# Antibody variants against a DUF2442 domain-containing protein

The target was a DUF2442 domain-containing protein, with this sequence: MRTAVVYRTEAQKLKDEFEKANYNDAKDPQFEMCVFSDGKVAQRWLVGSGSCVWWDDIEDLYTVHIYAHPDYGTRVEWSDGKVEQL

The starting antibody Fv, numbered sequentially along each of its heavy and light chains, was: VH: QVQLVESGGGVVRPGRSLRLSCAASGFTLTYGKMNWVRQAPGKGLEWVAYIYLSSGKKYYRDSVKGRFTISRDDSKNTLYLQMNSLRTEDTAVYYCARTKNIESGHSNYQIGMDVWGLGTTVTVSS VL: DIVMTQSPLSLSVTPGEPASISCRSSQSLLDMNGNSKLDWYLQKPGHSPQLLIYLASNRASGVPDRFSGSGSGTEYTLKISRVEAEDVGVYYCMQDIQRPLTFGQGTKLEIK

A model of the two together, with the target as the first chain:
């Protein structure tokens, strides 16, 4: 089992004043995730009221929230100390 | 305007190889999930394999595992299916198809295979 | 592997009349978010398959509202409220809850 904290360091800069409220700024995380031993993922949002989403494969999460948004400056900080700047 | 076009099908003897191509236009093969699905003559649809484009992770049905390989060429915006050690039961029309994802708020939706190619015919006979 | 069983395998319908196709799965298609990972496809004669319904009940873009999907868990239904000549072809259900992805055997729709 691995865990990560995910930041979107540039997303607020791309949004108008109305939409900015849906994103945390660069110093606060957007969501956390736990990757289980069978590859399933539990994602907990840290923006707004905080929803939880299950994923059958981490690749789907990356596709939807990371690769579809290359300009958000997404940083993934893993529990083992690895950091991805995406 | 979004289109997928397969090519590379043909008639071959058992044990031989073929490489199928799937050329994408109207979108780029940069991320997401791409599938190969086949249909034997007079039969139903059968999923063969898919690839996650960003990571390159690949998954295959058991009957083709070790014989078939998905790959892609980013410079040509083209997906490939290398088919080795072909068998008569591999005879089919082969389609490539895109799985679409829609993000809605914090939710994830996969729309299924929303874009299909025209198909290319593979015949394996002695 | 998840077995998908369609019923009926063949259907002849008078134009303007309703049609109903069922699909049963050997395991639940309900994911942990509450979504049923079941799609419906139509393959018209001589054409590639096309997506009709995703997540059991959502119509794909451009699909007429006479098509509707319902069901949850292991039992799913595709309904056509008024069959038209252009609806002729083979209908497939497919699950995407786990690998390998599997299709039903198909239901051929014909006009009487």
């Amino acid at each position: 089992m691995r865990t990560a904290v995910v930041y979107r360091t540039e997303a607020q800069k791309l949004k108008d004043e109305f939409e900015k409220a849906n994103y945390n700024d660069a110093k606060d995380p957007q969501f956390e995730m736990c990757v289980f031993s069978d590859g399933k993922v539990a994602q907990r949002w840290l923006v707004g009221s905080g929803s939880c989403v299950w994923w059958d494969d981490i690749e789907d999460l990356y596709t939807v929230h990371i690769y579809a948004h290359p300009d958000y400056g997404t940083r993934v900080e893993w529990s083992d100390g690895k950091v991805e700047q995406l | 305007q979004v289109q997928l076009v397969e090519s590379g099908g043909g008639v071959v003897r058992p044990g031989r190889s073929l490489r199928l191509s799937c050329a994408a236009s109207g979108f780029t093969l940069t991320y997401g999930k791409m599938n190969w699905v086949r249909q034997a003559p007079g039969k139903g649809l059968e999923w063969v394999a898919y690839i996650y484009l960003s990571s390159g992770k690949k998954y295959y049905r058991d009957s083709v595992k070790g014989r078939f390989t998905i790959s892609r060429d980013d410079s040509k915006n083209t997906l490939y299916l290398q088919m080795n050690s072909l068998r008569t039961e591999d005879t089919a029309v082969y389609y490539c198809a895109r799985t679409k994802n829609i993000e809605s708020g914090h939710s994830n939706y996969q729309i299924g295979m929303d874009v299909w190619g025209l198909g290319t015919t593979v015949t394996v006979s002695s | 592997d998840i077995v998908m069983t369609q019923s009926p395998l063949s259907l002849s319908v008078t134009p303007g009349e309703p049609a109903s196709i069922s699909c049963r799965s050997s395991q639940s298609l309900l994911d942990m978010n509450g979504n049923s990972k079941l799609d419906w496809y139509l393959q018209k004669p001589g054409h590639s398959p096309q997506l009709l319904i995703y997540l059991a009940s959502n119509r794909a873009s451009g699909v007429p509202d006479r098509f509707s999907g319902s069901g949850s868990g292991t039992e799913y239904t595709l309904k056509i409220s008024r069959v038209e000549a252009e609806d002729v072809g083979v209908y497939y259900c497919m699950q995407d809850i786990q690998r390998p992805l599997t299709f039903g055997q198909g239901t051929k729709l014909e006009i009487k």

Nothing was measured in a laboratory, and every structure and outcome below was a computed prediction.

## Heavy-chain loops at the acidic patch

The first variant carried heavy Y52D. In the starting design, which served as the initial reference, this CDR-H2 tyrosine lay against target D57, E59 and D60 and hydrogen-bonded to D60. Predicted binding by the variant trailed that of the reference, and the mutation was dropped. The aspartate could not be placed reliably. It probably cost the packing of the ring while bringing a negative charge up to an already acidic surface.

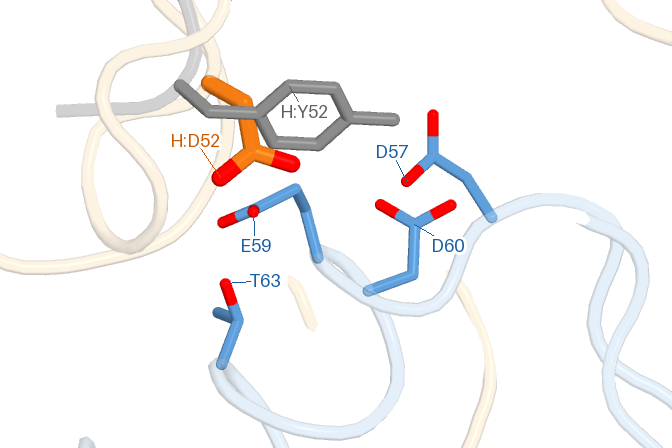
Heavy Y52D is overlaid on the earlier design's pose near target D57, E59, D60 and T63, with the old side chain gray, the new one orange and target residues blue. These views use one predicted model apiece and draw its polar contacts as dashes; the discussion ignores those that don't recur across predictions.

The next variant combined heavy G32L and S55H. Heavy G32, in CDR-H1, only grazed target T63, while heavy S55 hydrogen-bonded to target E59. The computed call for the pair was weakened binding, so the reference stood. No dependable pose emerged. Both mutations enlarged small residues, which made crowding plausible, but neither could be blamed individually.

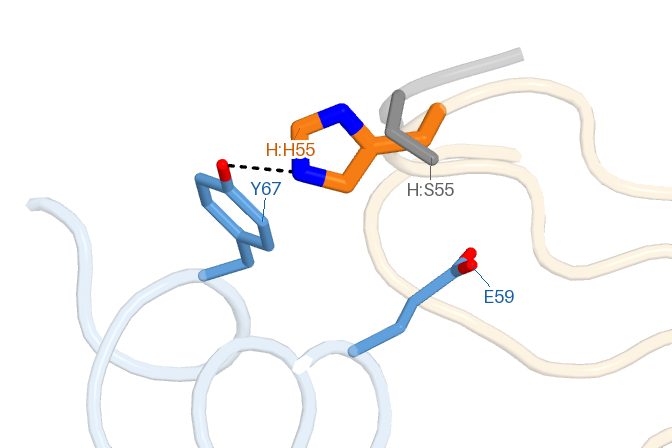
Heavy S55H is shown with target E59 and Y67.

Heavy S55N changed only the serine that bonded to target E59. Modeling suggested that the binder lost affinity, and serine was kept. The position of the asparagine was uncertain. An amide can also donate a hydrogen bond, so the loss hinted that the short reach of the serine hydroxyl mattered more than polarity alone.

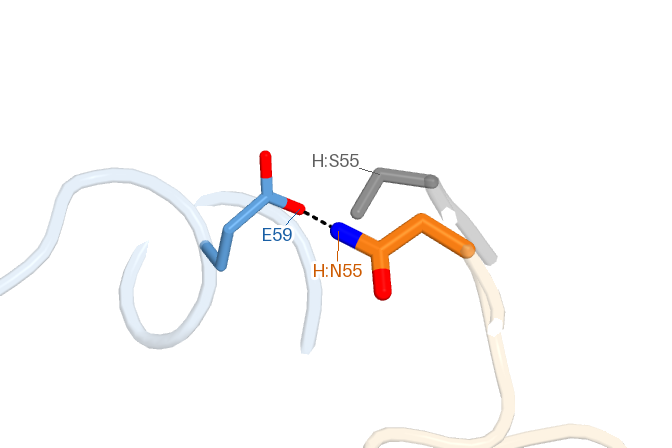
Heavy S55N is shown beside target E59.

## CDR-L1 and target W54

Light N33S shortened an asparagine that rested against target W54 and hydrogen-bonded to its backbone. The affinity prediction was a decline from the reference, and the mutation was set aside. There was no trustworthy pose to inspect, but serine may have been too short to reach the backbone while also covering the tryptophan.

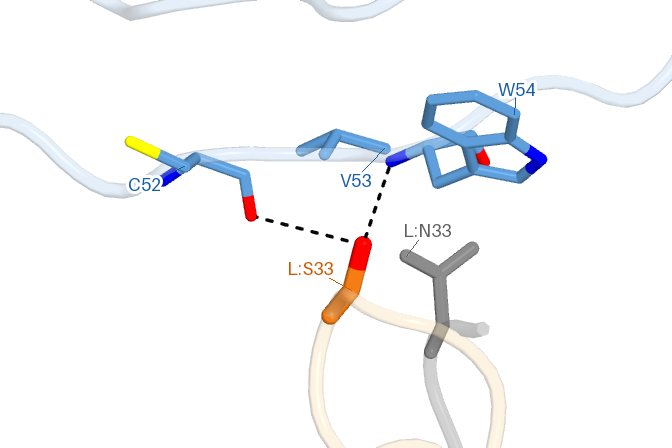
Light N33S is shown with target C52, V53 and W54.

## The acidic patch and its aromatic neighbors

Heavy K57R exchanged one basic residue for another in CDR-H2. The lysine lay along target E59 and formed a salt bridge with it. With arginine introduced, the predicted verdict for binding was improvement, and this variant became the reference. Heavy R57 bridged to target D57 as well as E59. Nearby, the backbones of heavy S54 and S55 gained hydrogen bonds to target E59, and heavy S54 also bonded to target Y67. In this background, the broad guanidinium group probably helped settle the loop by spanning neighboring carboxylates.

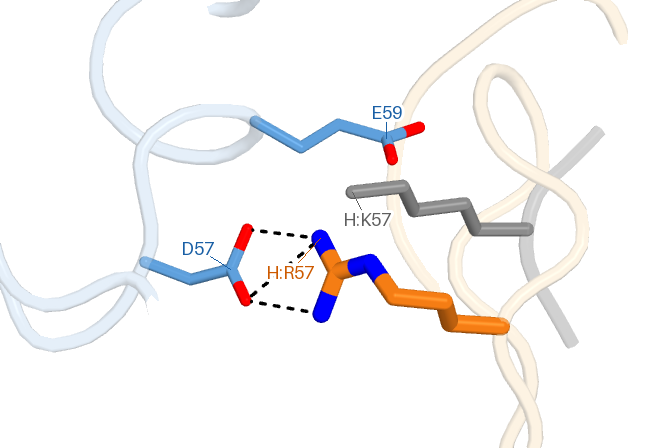
Heavy K57R is shown with target D57 and E59.

Heavy Y31L was then paired with light N33W. The tyrosine leaned on target T63 and Y67, and the asparagine still held target W54 through packing and a backbone hydrogen bond. Together the mutations appeared to impair predicted binding severely, and neither was kept. The complex could not be modeled with confidence. A bulky indole was unlikely to reproduce the asparagine's bond, and leucine may have fitted less well than tyrosine, but their shares of the loss were unknown.

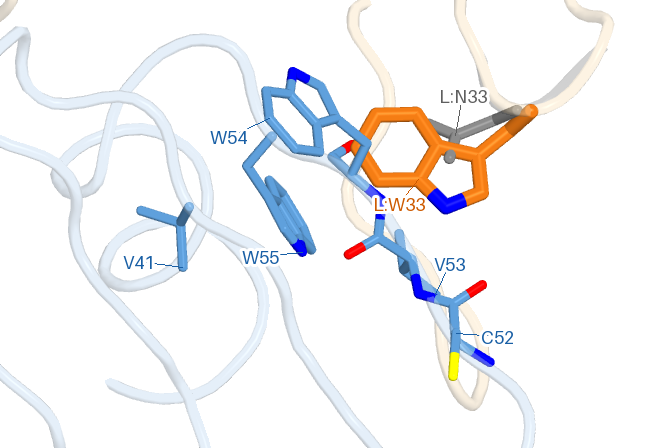
Light N33W is overlaid on the earlier design's pose among target V41, C52, V53, W54 and W55.

Another variant joined heavy Y52N with heavy N108L. The tyrosine covered target D57, E59 and D60 and bonded to D60, while heavy N108, in CDR-H3, touched target W55. Predicted binding fell far behind that of the reference, which stayed in place. Neither new side chain had a reliable position. Losing the ring at heavy 52 was a likely contributor, given the result for Y52D, although the leucine could also have done harm.

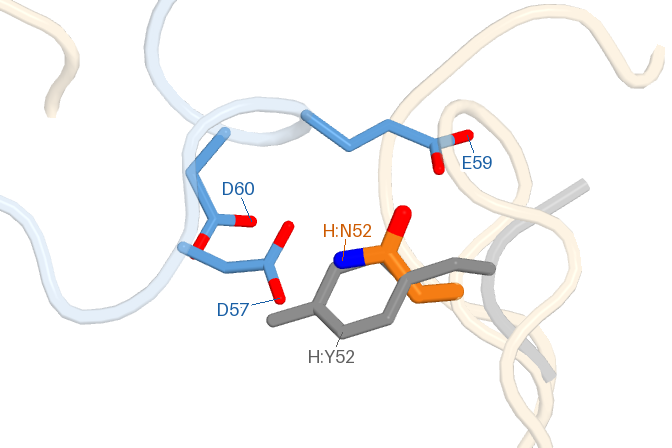
Heavy Y52N is overlaid on the earlier design's pose beside target D57, E59 and D60.

## The helical face around target T63 and V64

Heavy N101Y enlarged a CDR-H3 residue that had rested only on target V64. The computed call was improved binding, and the mutation joined heavy K57R in a new reference. The tyrosine spread over target D60, T63 and V64 and hydrogen-bonded to D60. It seemed to suit this mixed surface by offering a ring to the nonpolar parts of the helix and a hydroxyl to the carboxylate.

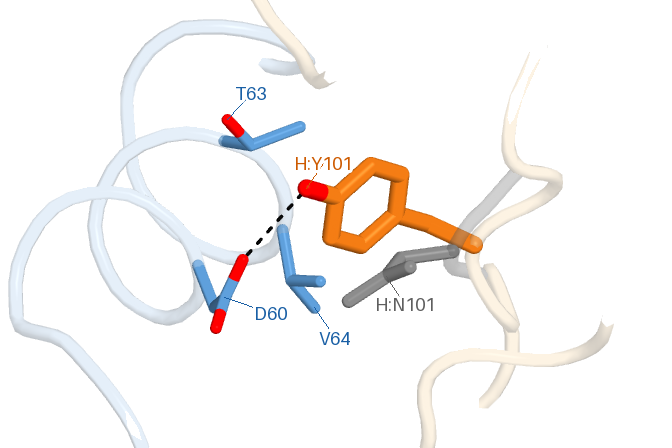
Heavy N101Y is shown with target D60, T63 and V64.

Heavy Y31R replaced the CDR-H1 tyrosine lying against target T63 and Y67. Modeling suggested that the binder retained about the same affinity, so the reference was not replaced. The arginine kept the contact with Y67 but not with T63. Elsewhere, the heavy G32 backbone bonded to target E59 and heavy E103 engaged target H65, while heavy S54 lost its packing against target Y67 and heavy R57 lost its bridge to target E59. These gains and losses may have roughly canceled.

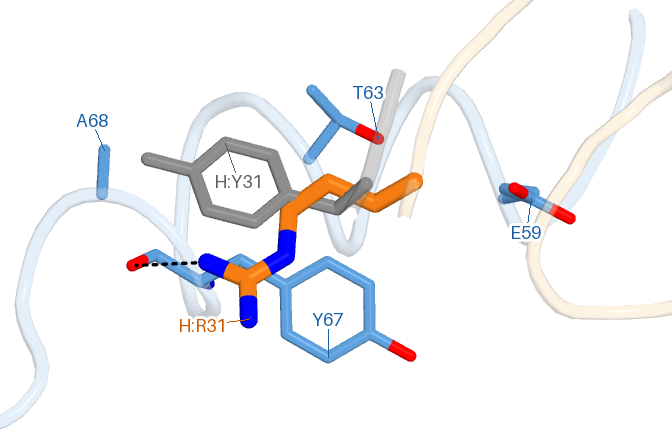
Heavy Y31R is shown with target E59, T63, Y67 and A68.

## CDR-H2 opposite target D57 and E59

Heavy Y52R and R57N were made together. The tyrosine had covered target D57, E59 and D60, and the arginine had formed salt bridges with D57 and E59. The affinity prediction was a steep decline from the reference, and the pair was discarded. Heavy R52 lay against target D57 and E59 and bridged to D57 and D60, whereas heavy N57 made no lasting contact. Salt bridges from a new position apparently could not make up for the original ring and charge.

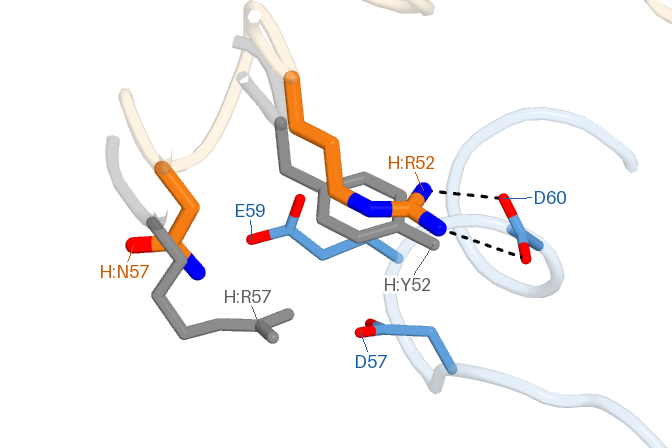
Heavy Y52R and R57N are shown with target D57, E59 and D60.

Heavy R57N was next made alone, removing the arginine that paired with target D57 and E59. The modeled verdict for binding was impairment, and arginine stayed. The asparagine hydrogen-bonded to E59, but a neutral amide was probably a poor substitute for a positive charge here. The loss was smaller than in the preceding double mutant, which suggested that heavy Y52R had added damage of its own.

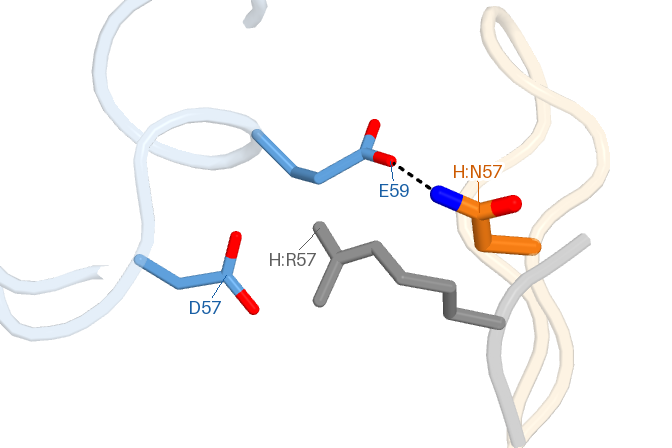
Heavy R57N is shown with target D57 and E59.

Heavy R57L put a hydrophobic side chain in place of the same partner of target D57 and E59. It appeared to impair binding in the prediction and was not carried forward. The leucine rested against E59, while the hydrogen bonds from heavy S54 to target Y67 and from the heavy S55 backbone to target E59 disappeared. New contacts arose elsewhere, including a salt bridge from light R99 to target D57, but seemingly did not compensate for the missing charge.

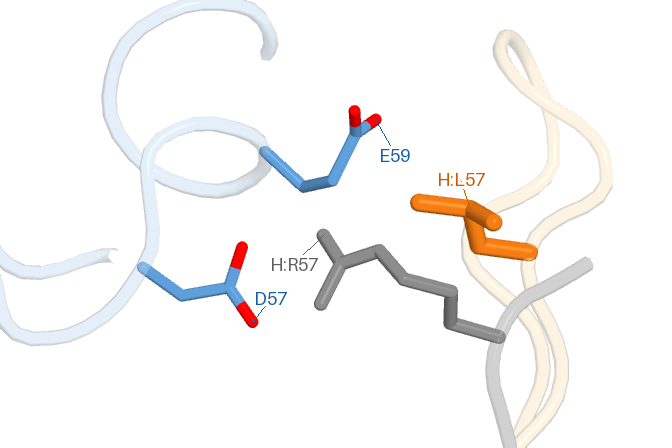
Heavy R57L is shown with target D57 and E59.

## The margins of the helical and acidic surfaces

Heavy I102V trimmed a CDR-H3 residue that only brushed target V64. Predicted binding resembled that of the reference, which kept its isoleucine. The valine had no persistent contact with the target, so this conservative mutation probably removed little that the interface used.

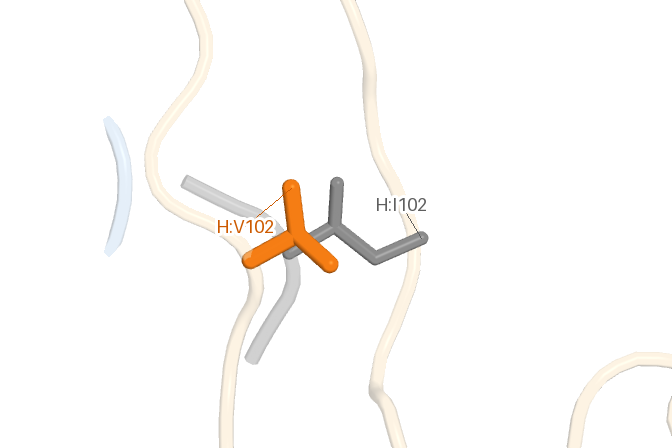
Heavy I102V is shown with no target residue close enough to be drawn.

Heavy G32E came with heavy R57G. The glycine at heavy 32 scarcely reached target T63, and the arginine bridged target D57 and E59. The computed call was greatly weakened binding, and both mutations were dropped. No convincing pose was obtained. The pair added a negative charge and removed a positive one near an acidic surface, and the glutamate may also have lacked room, but these effects could not be separated.

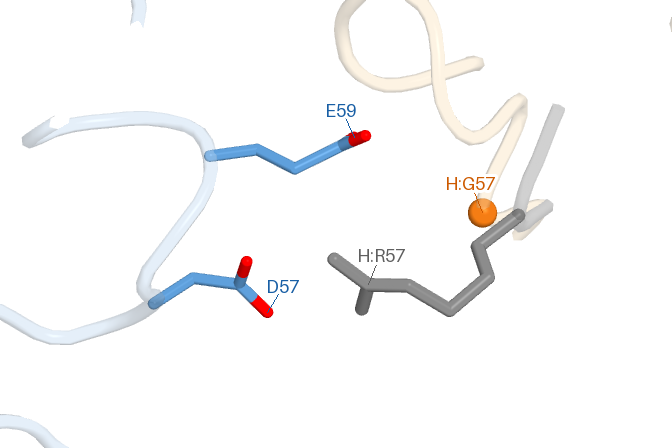
Heavy R57G is overlaid on the earlier design's pose near target D57 and E59.

Heavy Y59F and light D96K altered residues in marginal contact with target D57 and D56, respectively. Modeling suggested that affinity stayed about level, and the reference was left as it was. Neither new residue engaged the target steadily. A positive charge in the general vicinity of the acidic patch seemed to offer little without a partner to pair with.

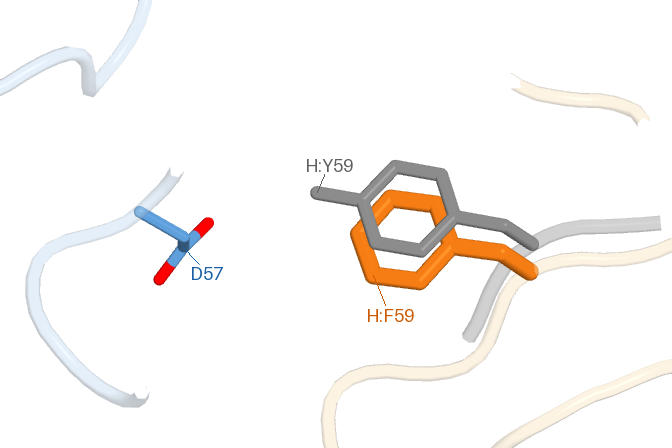
Heavy Y59F is shown beside target D57.

Heavy G32N changed only the glycine that skimmed target T63. The affinity prediction was a large decline from the reference, so glycine was retained. The asparagine found no stable partner. Heavy Y31 lost its contact with target T63, heavy S54 its bond to target Y67, and the heavy S55 backbone its bond to target E59, although heavy K33 and light R99 gained salt bridges to target D60 and D57, respectively. Glycine probably allowed a close approach or a backbone shape on which its neighbors depended. That reading also fitted the double mutants with leucine or glutamate here.

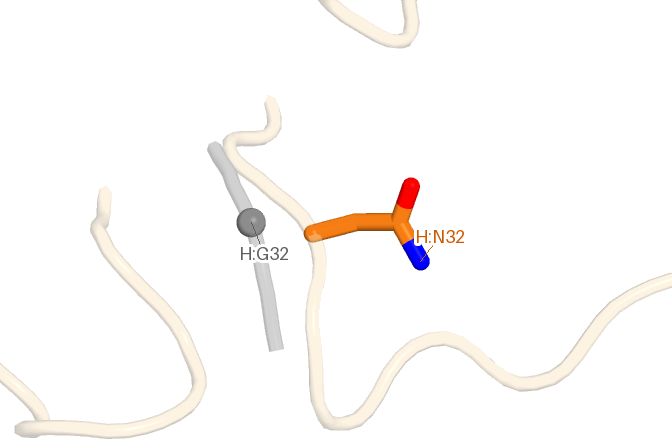
Heavy G32N is shown with the old binder overlaid on the new pose and no target residue close enough to be drawn.

## CDR-H3 and CDR-H2 around target D56 to D60

Heavy N108G and Q110K were introduced together in CDR-H3. In the reference of this stage, heavy N108 no longer held a steady contact, and heavy Q110 just reached target D60. The predicted verdict for binding was improvement, and the double mutant became the reference. Heavy K110 lay against target D60 and formed salt bridges with D56 and D60, while heavy G108 lightly touched target W55 and V64. Heavy E103 gained packing and a hydrogen bond with target H65, and heavy H106 gained a backbone hydrogen bond to target W45. The lysine plausibly supplied a well-placed charge and the glycine may have let the loop settle, but neither was tested alone.

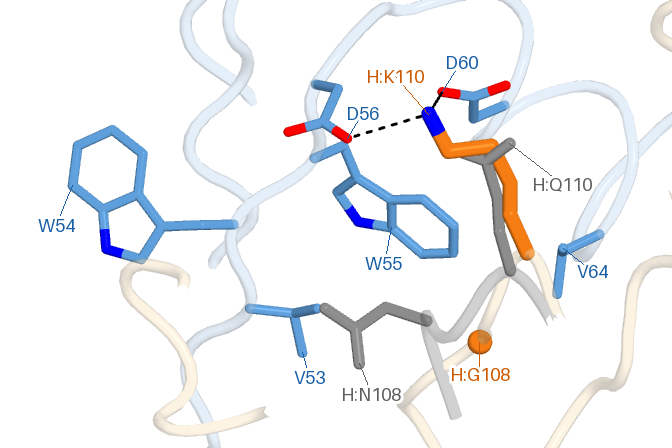
Heavy Q110K and N108G are shown with target V53, W54, W55, D56, D60 and V64.

Heavy R57K returned lysine to the position where arginine bridged target D57 and E59. It appeared to have little effect on predicted binding, and the reference kept arginine. The lysine lay against E59 and paired with it alone. Backbone bonds from heavy L53 and S54 to target E59 were lost, as was the bond from heavy S54 to target Y67. In exchange, light R99 bridged to target D57 and heavy Y31 reached target A68. The earlier advantage of arginine thus seemed to depend on the background, perhaps mattering less once CDR-H3 also gripped the acidic patch.

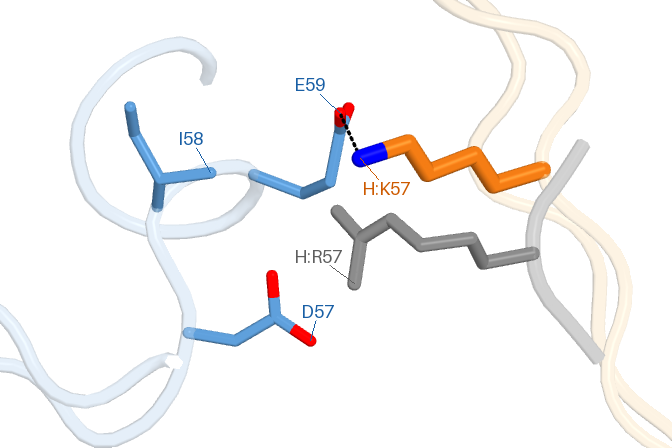
Heavy R57K is shown with target D57, I58 and E59.

## The interface as a whole

The best design of the series carried heavy K57R, N101Y, N108G and Q110K. It ranked far above the start in predicted binding, and its interface was modeled with moderate confidence.

Its sequence was: VH: QVQLVESGGGVVRPGRSLRLSCAASGFTLTYGKMNWVRQAPGKGLEWVAYIYLSSGRKYYRDSVKGRFTISRDDSKNTLYLQMNSLRTEDTAVYYCARTKYIESGHSGYKIGMDVWGLGTTVTVSS VL: DIVMTQSPLSLSVTPGEPASISCRSSQSLLDMNGNSKLDWYLQKPGHSPQLLIYLASNRASGVPDRFSGSGSGTEYTLKISRVEAEDVGVYYCMQDIQRPLTFGQGTKLEIK

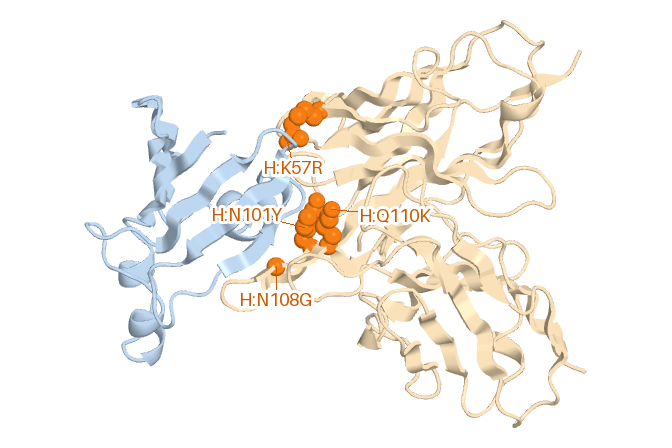
The whole final complex is shown with the target pale blue, the binder pale orange and the side chains that differ from the start as orange spheres.

The predictions favored positive side chains that directly reached the acidic patch of target D56, D57, E59 and D60. At heavy 57, arginine outranked asparagine and leucine, and lysine did about as well as arginine in the final background. Lysine at heavy 110 was favored in combination with glycine at heavy 108. Tyrosine was preferred at heavy 52 and 101, where each ring covered target surface and each residue hydrogen-bonded to target D60.

Around this core, the predictions favored glycine at heavy 32, serine at heavy 55 to bond with target E59, and asparagine at light 33 to bond with the backbone of target W54. Heavy E103 and H106 and light M32 extended the modeled interface toward target H65, W45 and W54, respectively, but were never varied. Heavy 31, 59 and 102 and light 96 each tolerated a substitution without predicted gain.

The changes to avoid, according to the predictions, were an acid or other nonaromatic replacement of the kinds tried at heavy 52, a neutral residue at heavy 57, resized hydrogen-bonding residues at heavy 55 or light 33, and an added side chain at heavy 32, however little that glycine seemed to touch.